Researcher: An arginine on a target loop sits amid the binding site, facing acidic side chains on the second helix of a 71-residue minibinder. The target is the N terminus of a type I restriction enzyme R protein (HSDR_N) from Bacillota.

Target sequence: MKKEFYQRKINDIITKCPIEAGVEILVYRLLDECIDDTKLSLVDINRIWKNQDERLITDGGVPDIAVLSNDFVFKDTDKGKCYGFVEVKSTEISLRETEKFLGESKNVEHFIYTNGLVWKYYKGNKLEKEYNLIKGKKLPYSISPVEIDEHEFIELQSFIKTIKWNN

Starting binder: HYLNLSPEEARQVVKNSREIIPHLRTAIGAVIKMSKIVVGRDHGMLDALDDAEDQLVYAVEMAEALIEEYQ

Structure prediction before any mutation:
């Protein structure tokens, strides 16, 4: 994804409707461009009913997005695996290791935590990578547009492409 | 600059921001205590508590930013 596209879209969210749902759409789009869909399925799971598939349910509830094996079949625990989760917050929310986060991340090898401006990658419950995409500092409730650091944005995408989800 | 405050209004905003922070931090602590009880037990309640924690922390960050700007 081009930096100018991401910057325009994240600024539309910040200035026009700074809610989690818009950030999730943009995050999904970036991940979908980075993840190899010949081997993996990226699926928004954020509204499944509890107890429908225990592979997608955590102590923290249902995460926003799952990275699944291509042979994954809903409600058929003999078919496929969940390799990891993604949790998304709105641009105004600092990423903290809350009880919900800990509950969602503890039983997967790969976990991405982001508000669209900061991206964190956890491997085996351990923070391994962090990317701060904005130049400078965003003040709370600021509706001013942010500038995306092109180097950080390229490094983020290059890193996501290197994740071995099926290990 | 954001609020166009008089010197008196700026002093009041700083005073009120300093006053509210300990109350917000107390509420955050209570929310965390309840989250520890309900994690793995009630996903709907945990989601509501996590949202509340997010908003309370954001309110603290806003109050801190106002103090820094107008003190």
């Amino acid at each position: 994804m081009k930096k100018e596209f991401y910057q325009r879209k994240i600024n539309d969210i910040i200035t026009k409707c700074p809610i989690e749902a818009g950030v999730e759409i943009l995050v999904y789009r970036l991940l979908d461009e980075c993840i190899d869909d010949t081997k993996l399925s990226l699926v928004d799971i954020n509204r499944i009913w509890k107890n429908q598939d225990e592979r997608l349910i955590t102590d923290g509830g249902v995460p926003d997005i799952a990275v699944l094996s291509n042979d994954f079949v809903f409600k058929d625990t003999d078919k496929g695996k969940c390799y990891g989760f993604v949790e998304v917050k709105s641009t105004e929310i600092s990423l903290r290791e809350t009880e919900k986060f800990l509950g969602e991340s503890k039983n997967v090898e790969h976990f991405i935590y982001t508000n669209g401006l900061v991206w964190k990658y956890y491997k085996g419950n351990k923070l391994e990578k962090e990317y701060n995409l904005i130049k400078g500092k965003k003040l709370p409730y600021s509706i001013s547009p942010v500038e995306i650091d092109e180097h950080e944005f390229i490094e983020l995408q290059s890193f996501i492409k290197t994740i071995k989800w099926n290990n | 600059h954001y609020l166009n405050l008089s010197p008196e209004e700026a002093r009041q905003v700083v005073k009120n921001s300093r006053e509210i922070i300990p109350h917000l931090r107390t509420a955050i602590g209570a929310v965390i205590k309840m989250s520890k009880i309900v994690v793995g037990r009630d996903h709907g309640m945990l989601d509501a508590l996590d949202d509340a924690e997010d908003q309370l922390v954001y309110a603290v960050e806003m109050a801190e930013a106002l103090i820094e700007e107008y003190q």

How do they meet?

Modeller: Every structure and effect here comes from computational prediction, with nothing measured. The binder's second helix runs from the target loop around Asp59, past the target's basic Lys100, Lys89 and Arg96, to its Pro140 and Tyr141. Each variant is compared with the template, meaning the best design so far.

Researcher: What does S35Y+L46N+D47Q do to the starting binder?

Modeller: It is predicted to be very damaging, leaving no reliable binding pose. Originally, binder Ser35 rests against target Glu99, while binder Leu46 and Asp47 meet target Lys100 through packing and a salt bridge. Crowding or loss of that lysine's partners could be responsible.

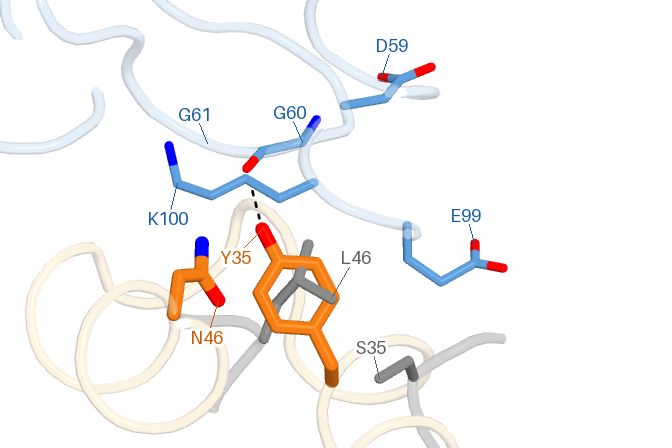
S35Y and L46N near target Asp59, Gly60, Glu99 and Lys100, with old side chains gray, new ones orange and target residues blue. In every panel, a dashed line is a polar contact in that particular model; only those that persist from model to model count as bonds in the text.

Researcher: And E61R+A65I, further along the second helix?

Modeller: The predicted effect is strongly negative. Binder Glu61 hydrogen-bonds to target Ser94, whereas arginine finds no lasting partner. Binder Ala65 fits against target Pro140, but isoleucine only grazes target Leu139. Binder Met62 also loses target Tyr141, suggesting that this end sits less closely.

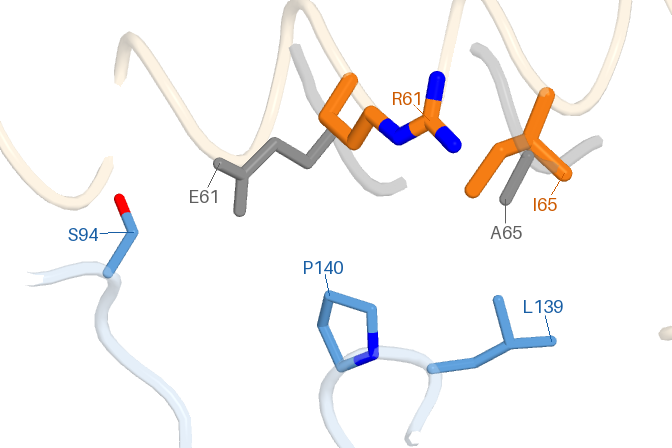
E61R and A65I with target Ser94, Leu139 and Pro140.

Researcher: What about Y2S+N16D?

Modeller: This variant is predicted to bind better and becomes the template. In the binder's opening loop, Ser2 touches target Tyr141, where tyrosine had no stable contact. Position 16, in the first helix, lacks a steady target partner either way. The new contact may help, but neither mutation is isolated.

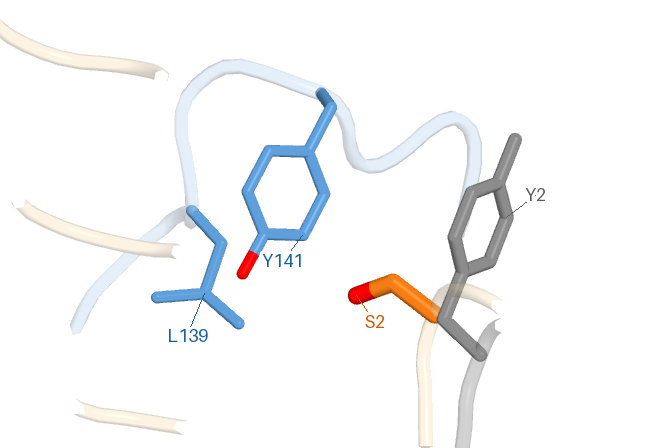
Y2S beside target Leu139 and Tyr141.

Researcher: How does S2K+Q55R+Y58H compare?

Modeller: It is predicted to be tolerated, with no real gain, so the template stays. Binder Arg55 adds a salt bridge to target Glu92, but Lys2 gives up serine's contact with target Tyr141. Binder His58 retains tyrosine's hydrogen bond to the backbone of target Pro140. Gains and losses may cancel.

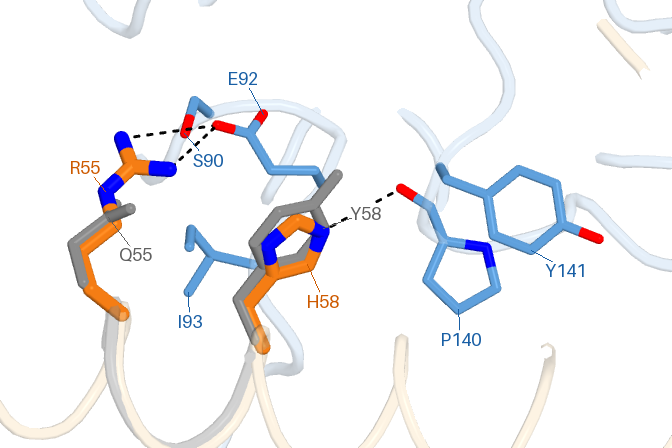
Y58H and Q55R with target Glu92, Ile93, Pro140 and Tyr141.

Researcher: And S2Y+A48F+Y58L?

Modeller: The combination is predicted to be advantageous and is carried forward. The restored binder Tyr2 now lies against target Leu139 and hydrogen-bonds to the Pro140 backbone. Binder Leu58 cannot make the side-chain hydrogen bond that Tyr58 did, but packs against target Glu92 and Tyr141. Binder Met62 gains target Pro140, while binder Ala65, Leu66 and Glu69 let go of target Tyr141. Leucine may let this patch settle differently, although its share is unknown, as is that of binder Phe48, which has no steady contact.

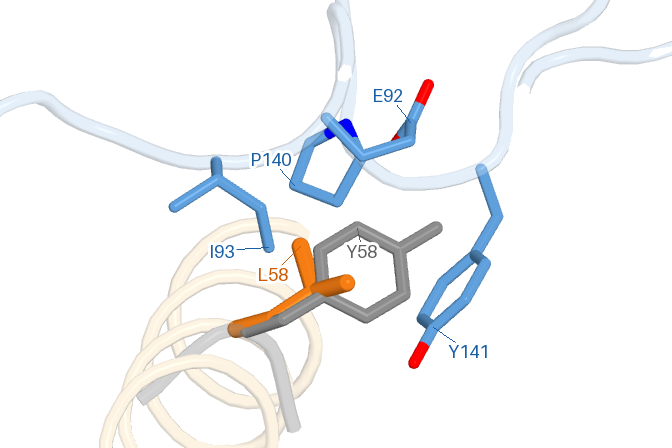
Y58L among target Glu92, Ile93, Pro140 and Tyr141.

Researcher: What happens with E53I+L58E+E61T?

Modeller: Predicted binding is far worse, and the binder's placement becomes uncertain. The mutations remove binder Glu53's salt bridge to target Arg96, shorten the side chain that reaches target Ser94, and put an acid beside target Glu92. Any of these could contribute.

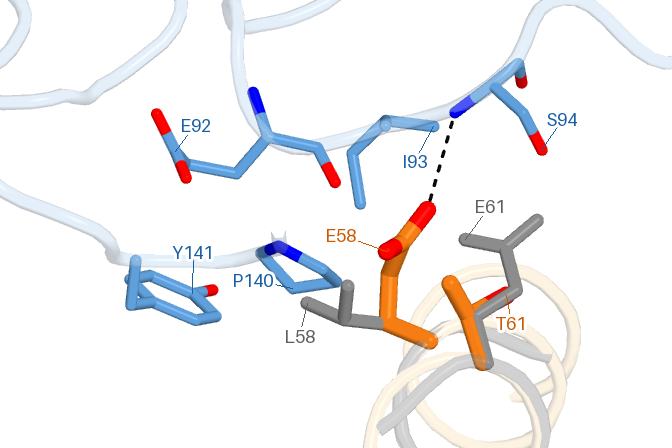
L58E and E61T near target Glu92, Ser94, Pro140 and Tyr141.

Researcher: What does V57Y do alone?

Modeller: It is predicted to be highly damaging. Tyrosine still touches target Arg96, as valine did, but binder Glu53 loses its packing and salt bridge with that arginine, and binder Tyr2 loses target Leu139. The larger ring probably disturbs a pairing that valine leaves room for.

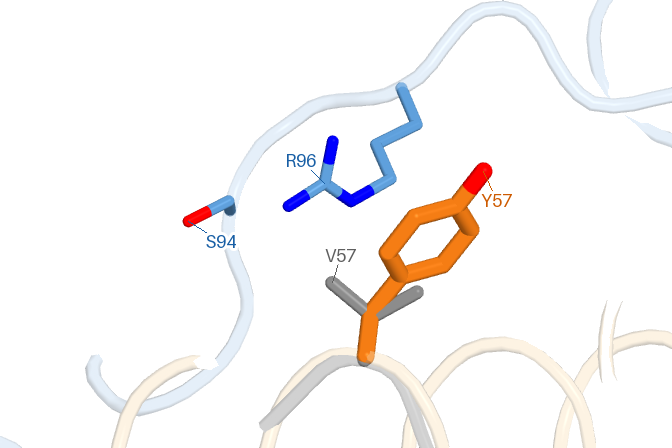
V57Y beside target Ser94 and Arg96.

Researcher: And G40L+L58Q+A65I?

Modeller: The predicted effect is sharply negative, with no dependable pose. Gly40, in the loop between the binder's helices, makes a backbone hydrogen bond with target Asp59, and leucine may resist the shape required. The other mutations make binder Leu58 polar and enlarge binder Ala65 beside target Pro140, so the cause is unresolved.

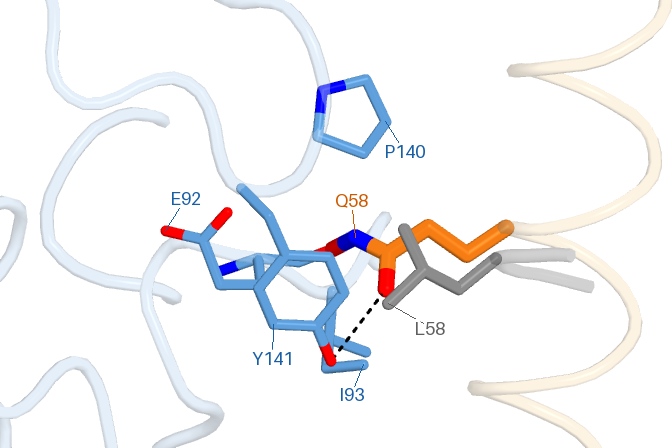
L58Q with target Glu92, Ile93, Pro140 and Tyr141.

Researcher: How about D54Y, midway along the second helix?

Modeller: It is predicted to bind much worse. Binder Asp54 forms salt bridges with target Lys89 and Arg96. Tyrosine instead packs widely and hydrogen-bonds to target Tyr113 and the Arg96 backbone, while neighbouring contacts shift. The added contacts apparently cannot replace a compact negative charge between basic side chains.

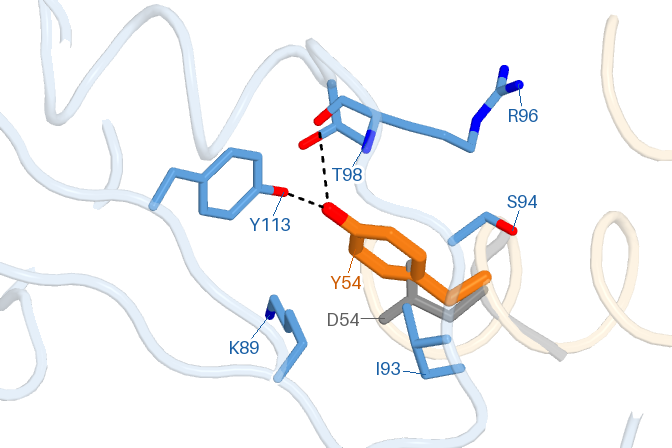
D54Y among target Lys89, Ile93, Arg96, Thr98 and Tyr113.

Researcher: What follows from G40N+D47R+D54E?

Modeller: This set is predicted to be severely damaging. Binder Asn40 preserves the backbone bond to target Asp59, but Arg47 loses aspartate's salt bridge and brings a like charge near target Lys100. Binder Glu54 pairs with target Lys89 but no longer with Arg96, suggesting that length matters as well as charge.

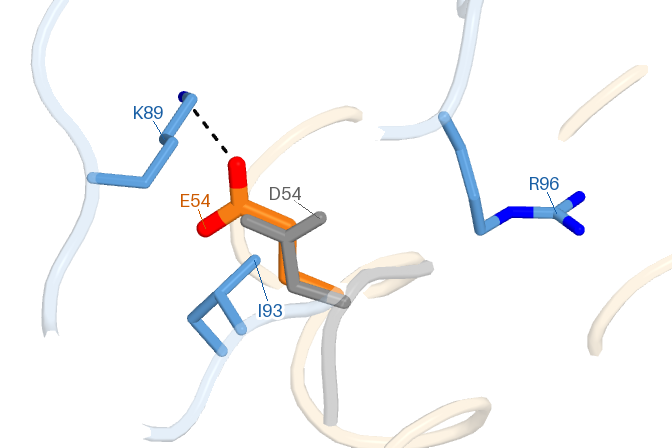
D54E with target Lys89, Ile93 and Arg96.

Researcher: And S35R+E53A?

Modeller: It is predicted to bind far worse, and no convincing complex emerges. Arginine might seem to suit target Glu99, but may be too large for the space binder Ser35 occupies. Alanine meanwhile removes the salt bridge to target Arg96, which could be sufficient explanation.

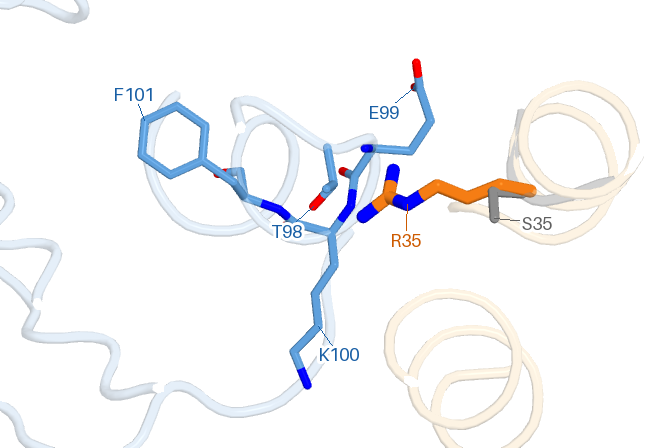
S35R laid onto the earlier design's pose, near target Thr98, Glu99, Lys100 and Phe101.

Researcher: What about H43F+E53H+L58Y?

Modeller: The predicted effect is large and negative, leaving the pose unsettled. Phenylalanine cannot reproduce binder His43's hydrogen bond to the backbone of target Thr58, and histidine at 53 offers target Arg96 no negative charge. Tyrosine at binder position 58 docks in earlier designs, making it a less likely cause.

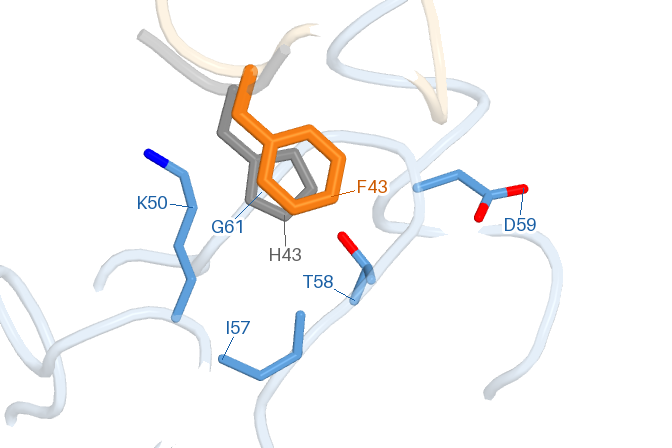
H43F near target Lys50, Ile57, Thr58, Asp59 and Gly61.

Researcher: How does L46E+Q55I+E61F fare?

Modeller: It is predicted to be very damaging, without a trustworthy pose. Binder Leu46 nestles against target Gly60 and Lys100, where a new acid might be repelled by nearby target Asp59 and Glu99. Phenylalanine cannot keep binder Glu61's hydrogen bond to target Ser94. Binder Gln55 only brushes the target to begin with.

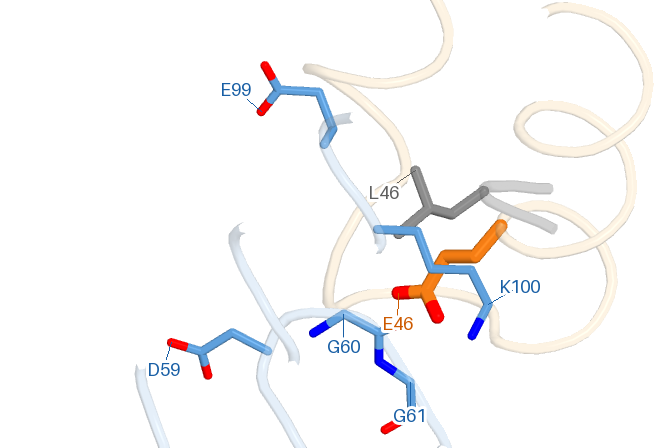
L46E among target Asp59, Gly60, Gly61, Glu99 and Lys100.

Researcher: And A30G, in the first helix?

Modeller: The predicted effect is positive, and this becomes the template. Neither alanine nor glycine makes sustained contact with the target here, so the contacts do not explain the gain.

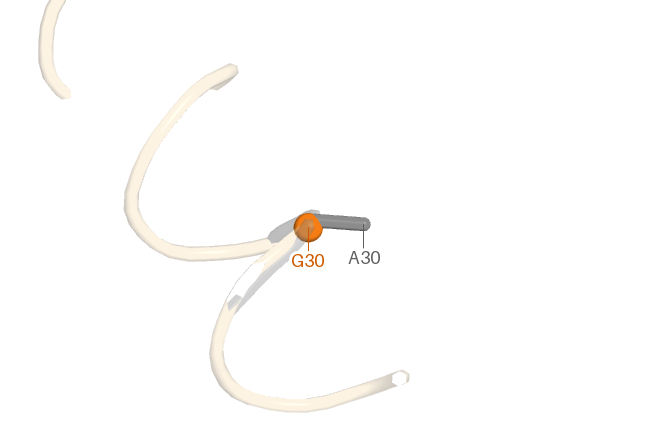
A30G, with no target residue close enough to draw.

Researcher: What does E53V+D54P do?

Modeller: It is predicted to bind much worse, with no clear docking arrangement. The binder loses the acids that pair with target Arg96, including Asp54's link to target Lys89. Proline, lacking a backbone amide hydrogen, may also distort the helix.

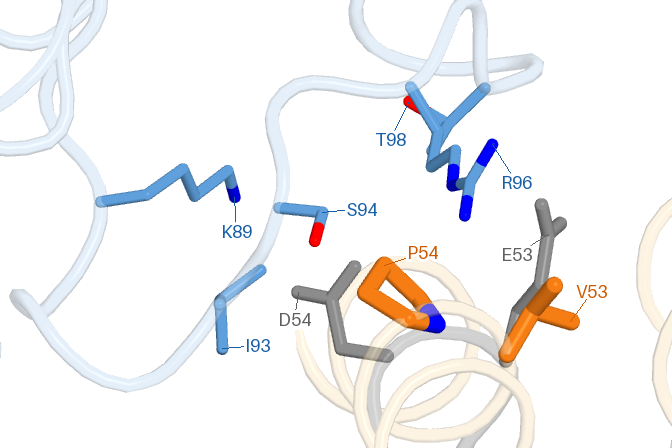
D54P and E53V near target Lys89, Ile93, Arg96 and Thr98.

Researcher: And D47L alone?

Modeller: That mutation is predicted to be strongly damaging. Aspartate's salt bridge with target Lys100 gives way to a glancing touch, and binder Ala65 loses target Pro140. This supports a need for the charge, consistent with the earlier variants carrying glutamine or arginine here.

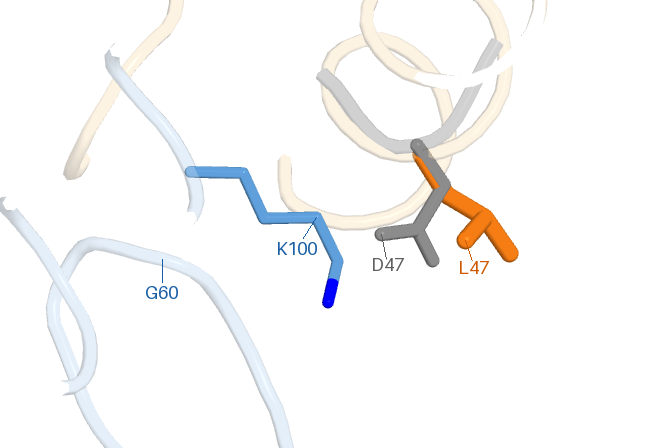
D47L beside target Gly60 and Lys100.

Researcher: What about Y2F+E53L+M62E?

Modeller: The predicted effect is heavily negative, and the pose is unreliable. Binder Tyr2 loses the hydroxyl available to the backbone of target Pro140, and leucine cannot form a salt bridge with target Arg96. Replacing binder Met62 puts a charge against the rings of target Pro140 and Tyr141. Each is a plausible cost.

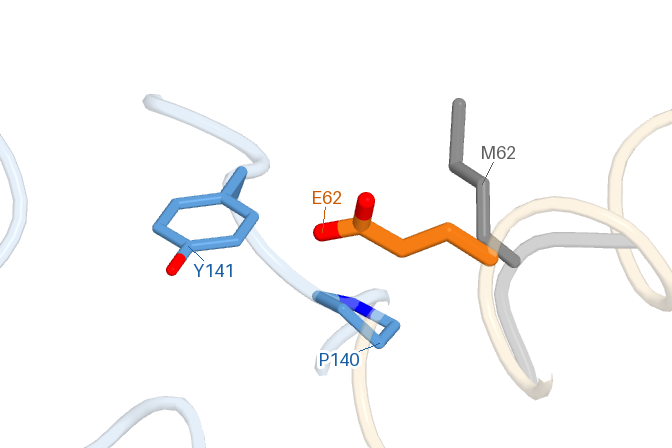
M62E beside target Pro140 and Tyr141.

Researcher: How does D50N compare?

Modeller: It is predicted to be tolerated, about level with the template, and is not carried forward. Asparagine replaces the salt bridge to target Lys89 with a hydrogen bond, keeping the bond to target Thr98 and the packing against target Lys100. Shape and hydrogen bonding seem to matter more than charge here.

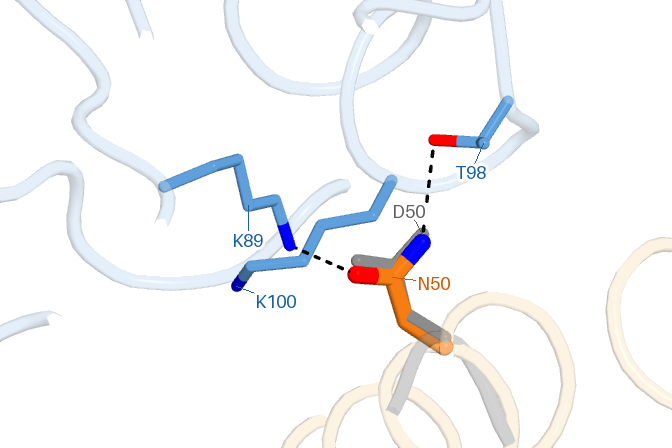
D50N with target Lys89, Thr98 and Lys100.

Researcher: And S35P+D50I?

Modeller: This pair is predicted to bind far worse, with no well-defined placement. Isoleucine cannot make the polar contacts with target Lys89 and Thr98 that aspartate and asparagine both supply. Proline may also disrupt the first helix beside target Glu99, so neither mutation takes sole blame.

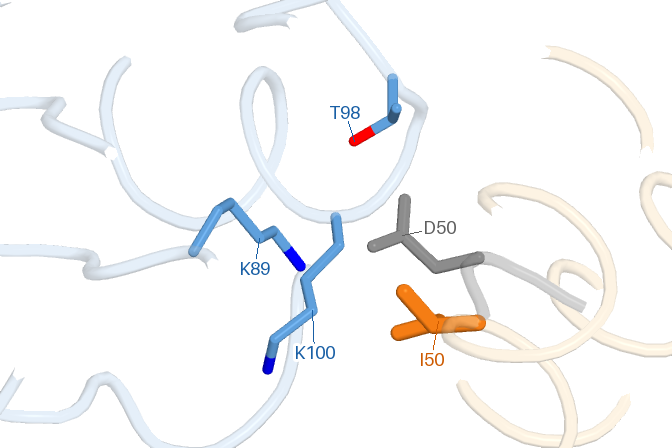
D50I with target Lys89, Thr98 and Lys100.

Researcher: Which design is best overall?

Modeller: The one carrying N16D+A30G+A48F+Y58L, with binder position 2 back to tyrosine. It is predicted to bind far better than the start, through a confidently modelled interface. Of those mutations, only Y58L steadily contacts the target, and only A30G is assessed alone.

Final binder: HYLNLSPEEARQVVKDSREIIPHLRTAIGGVIKMSKIVVGRDHGMLDFLDDAEDQLVLAVEMAEALIEEYQ

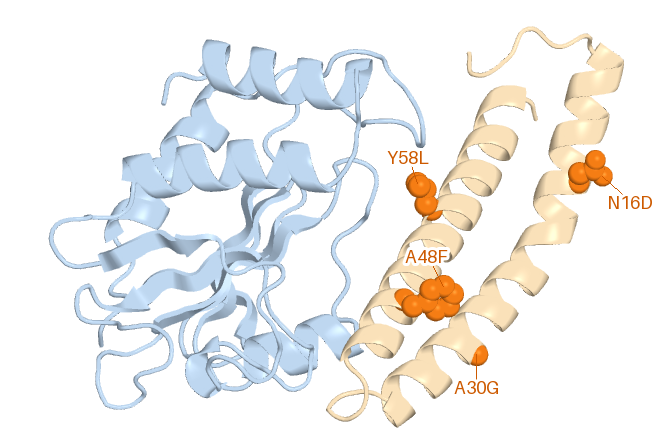
The final complex, with the target pale blue, the binder pale orange and side chains differing from the start as orange spheres.

Researcher: What does this target want from a binder?

Modeller: The predictions favor an acidic helix face: binder Asp47 for target Lys100, binder Asp54 for target Lys89 and Arg96, and binder Glu53 for that same arginine, although Glu53 is only ever changed alongside other residues. Binder position 50 accepts aspartate or asparagine, while 57 favors compact valine over tyrosine.

Around target Pro140 and Tyr141, they favor nonpolar packing from binder Leu58, Met62 and Ala65, with binder Tyr2 bonding to the target backbone and Glu61 to target Ser94. At the other end, the best design keeps binder Gly40, His43 and Leu46 along target residues 58 to 61, and binder Ser35, Lys36 and Val39 against target Glu99.

The predictions argue most directly against hydrophobic replacements for the binder's aspartates at 47 and 54, and against a large ring at 57. Less certainly, because those mutations come in groups, they disfavor helix prolines, acids at binder packing positions 46, 58 and 62, and extra bulk at 35 or 65.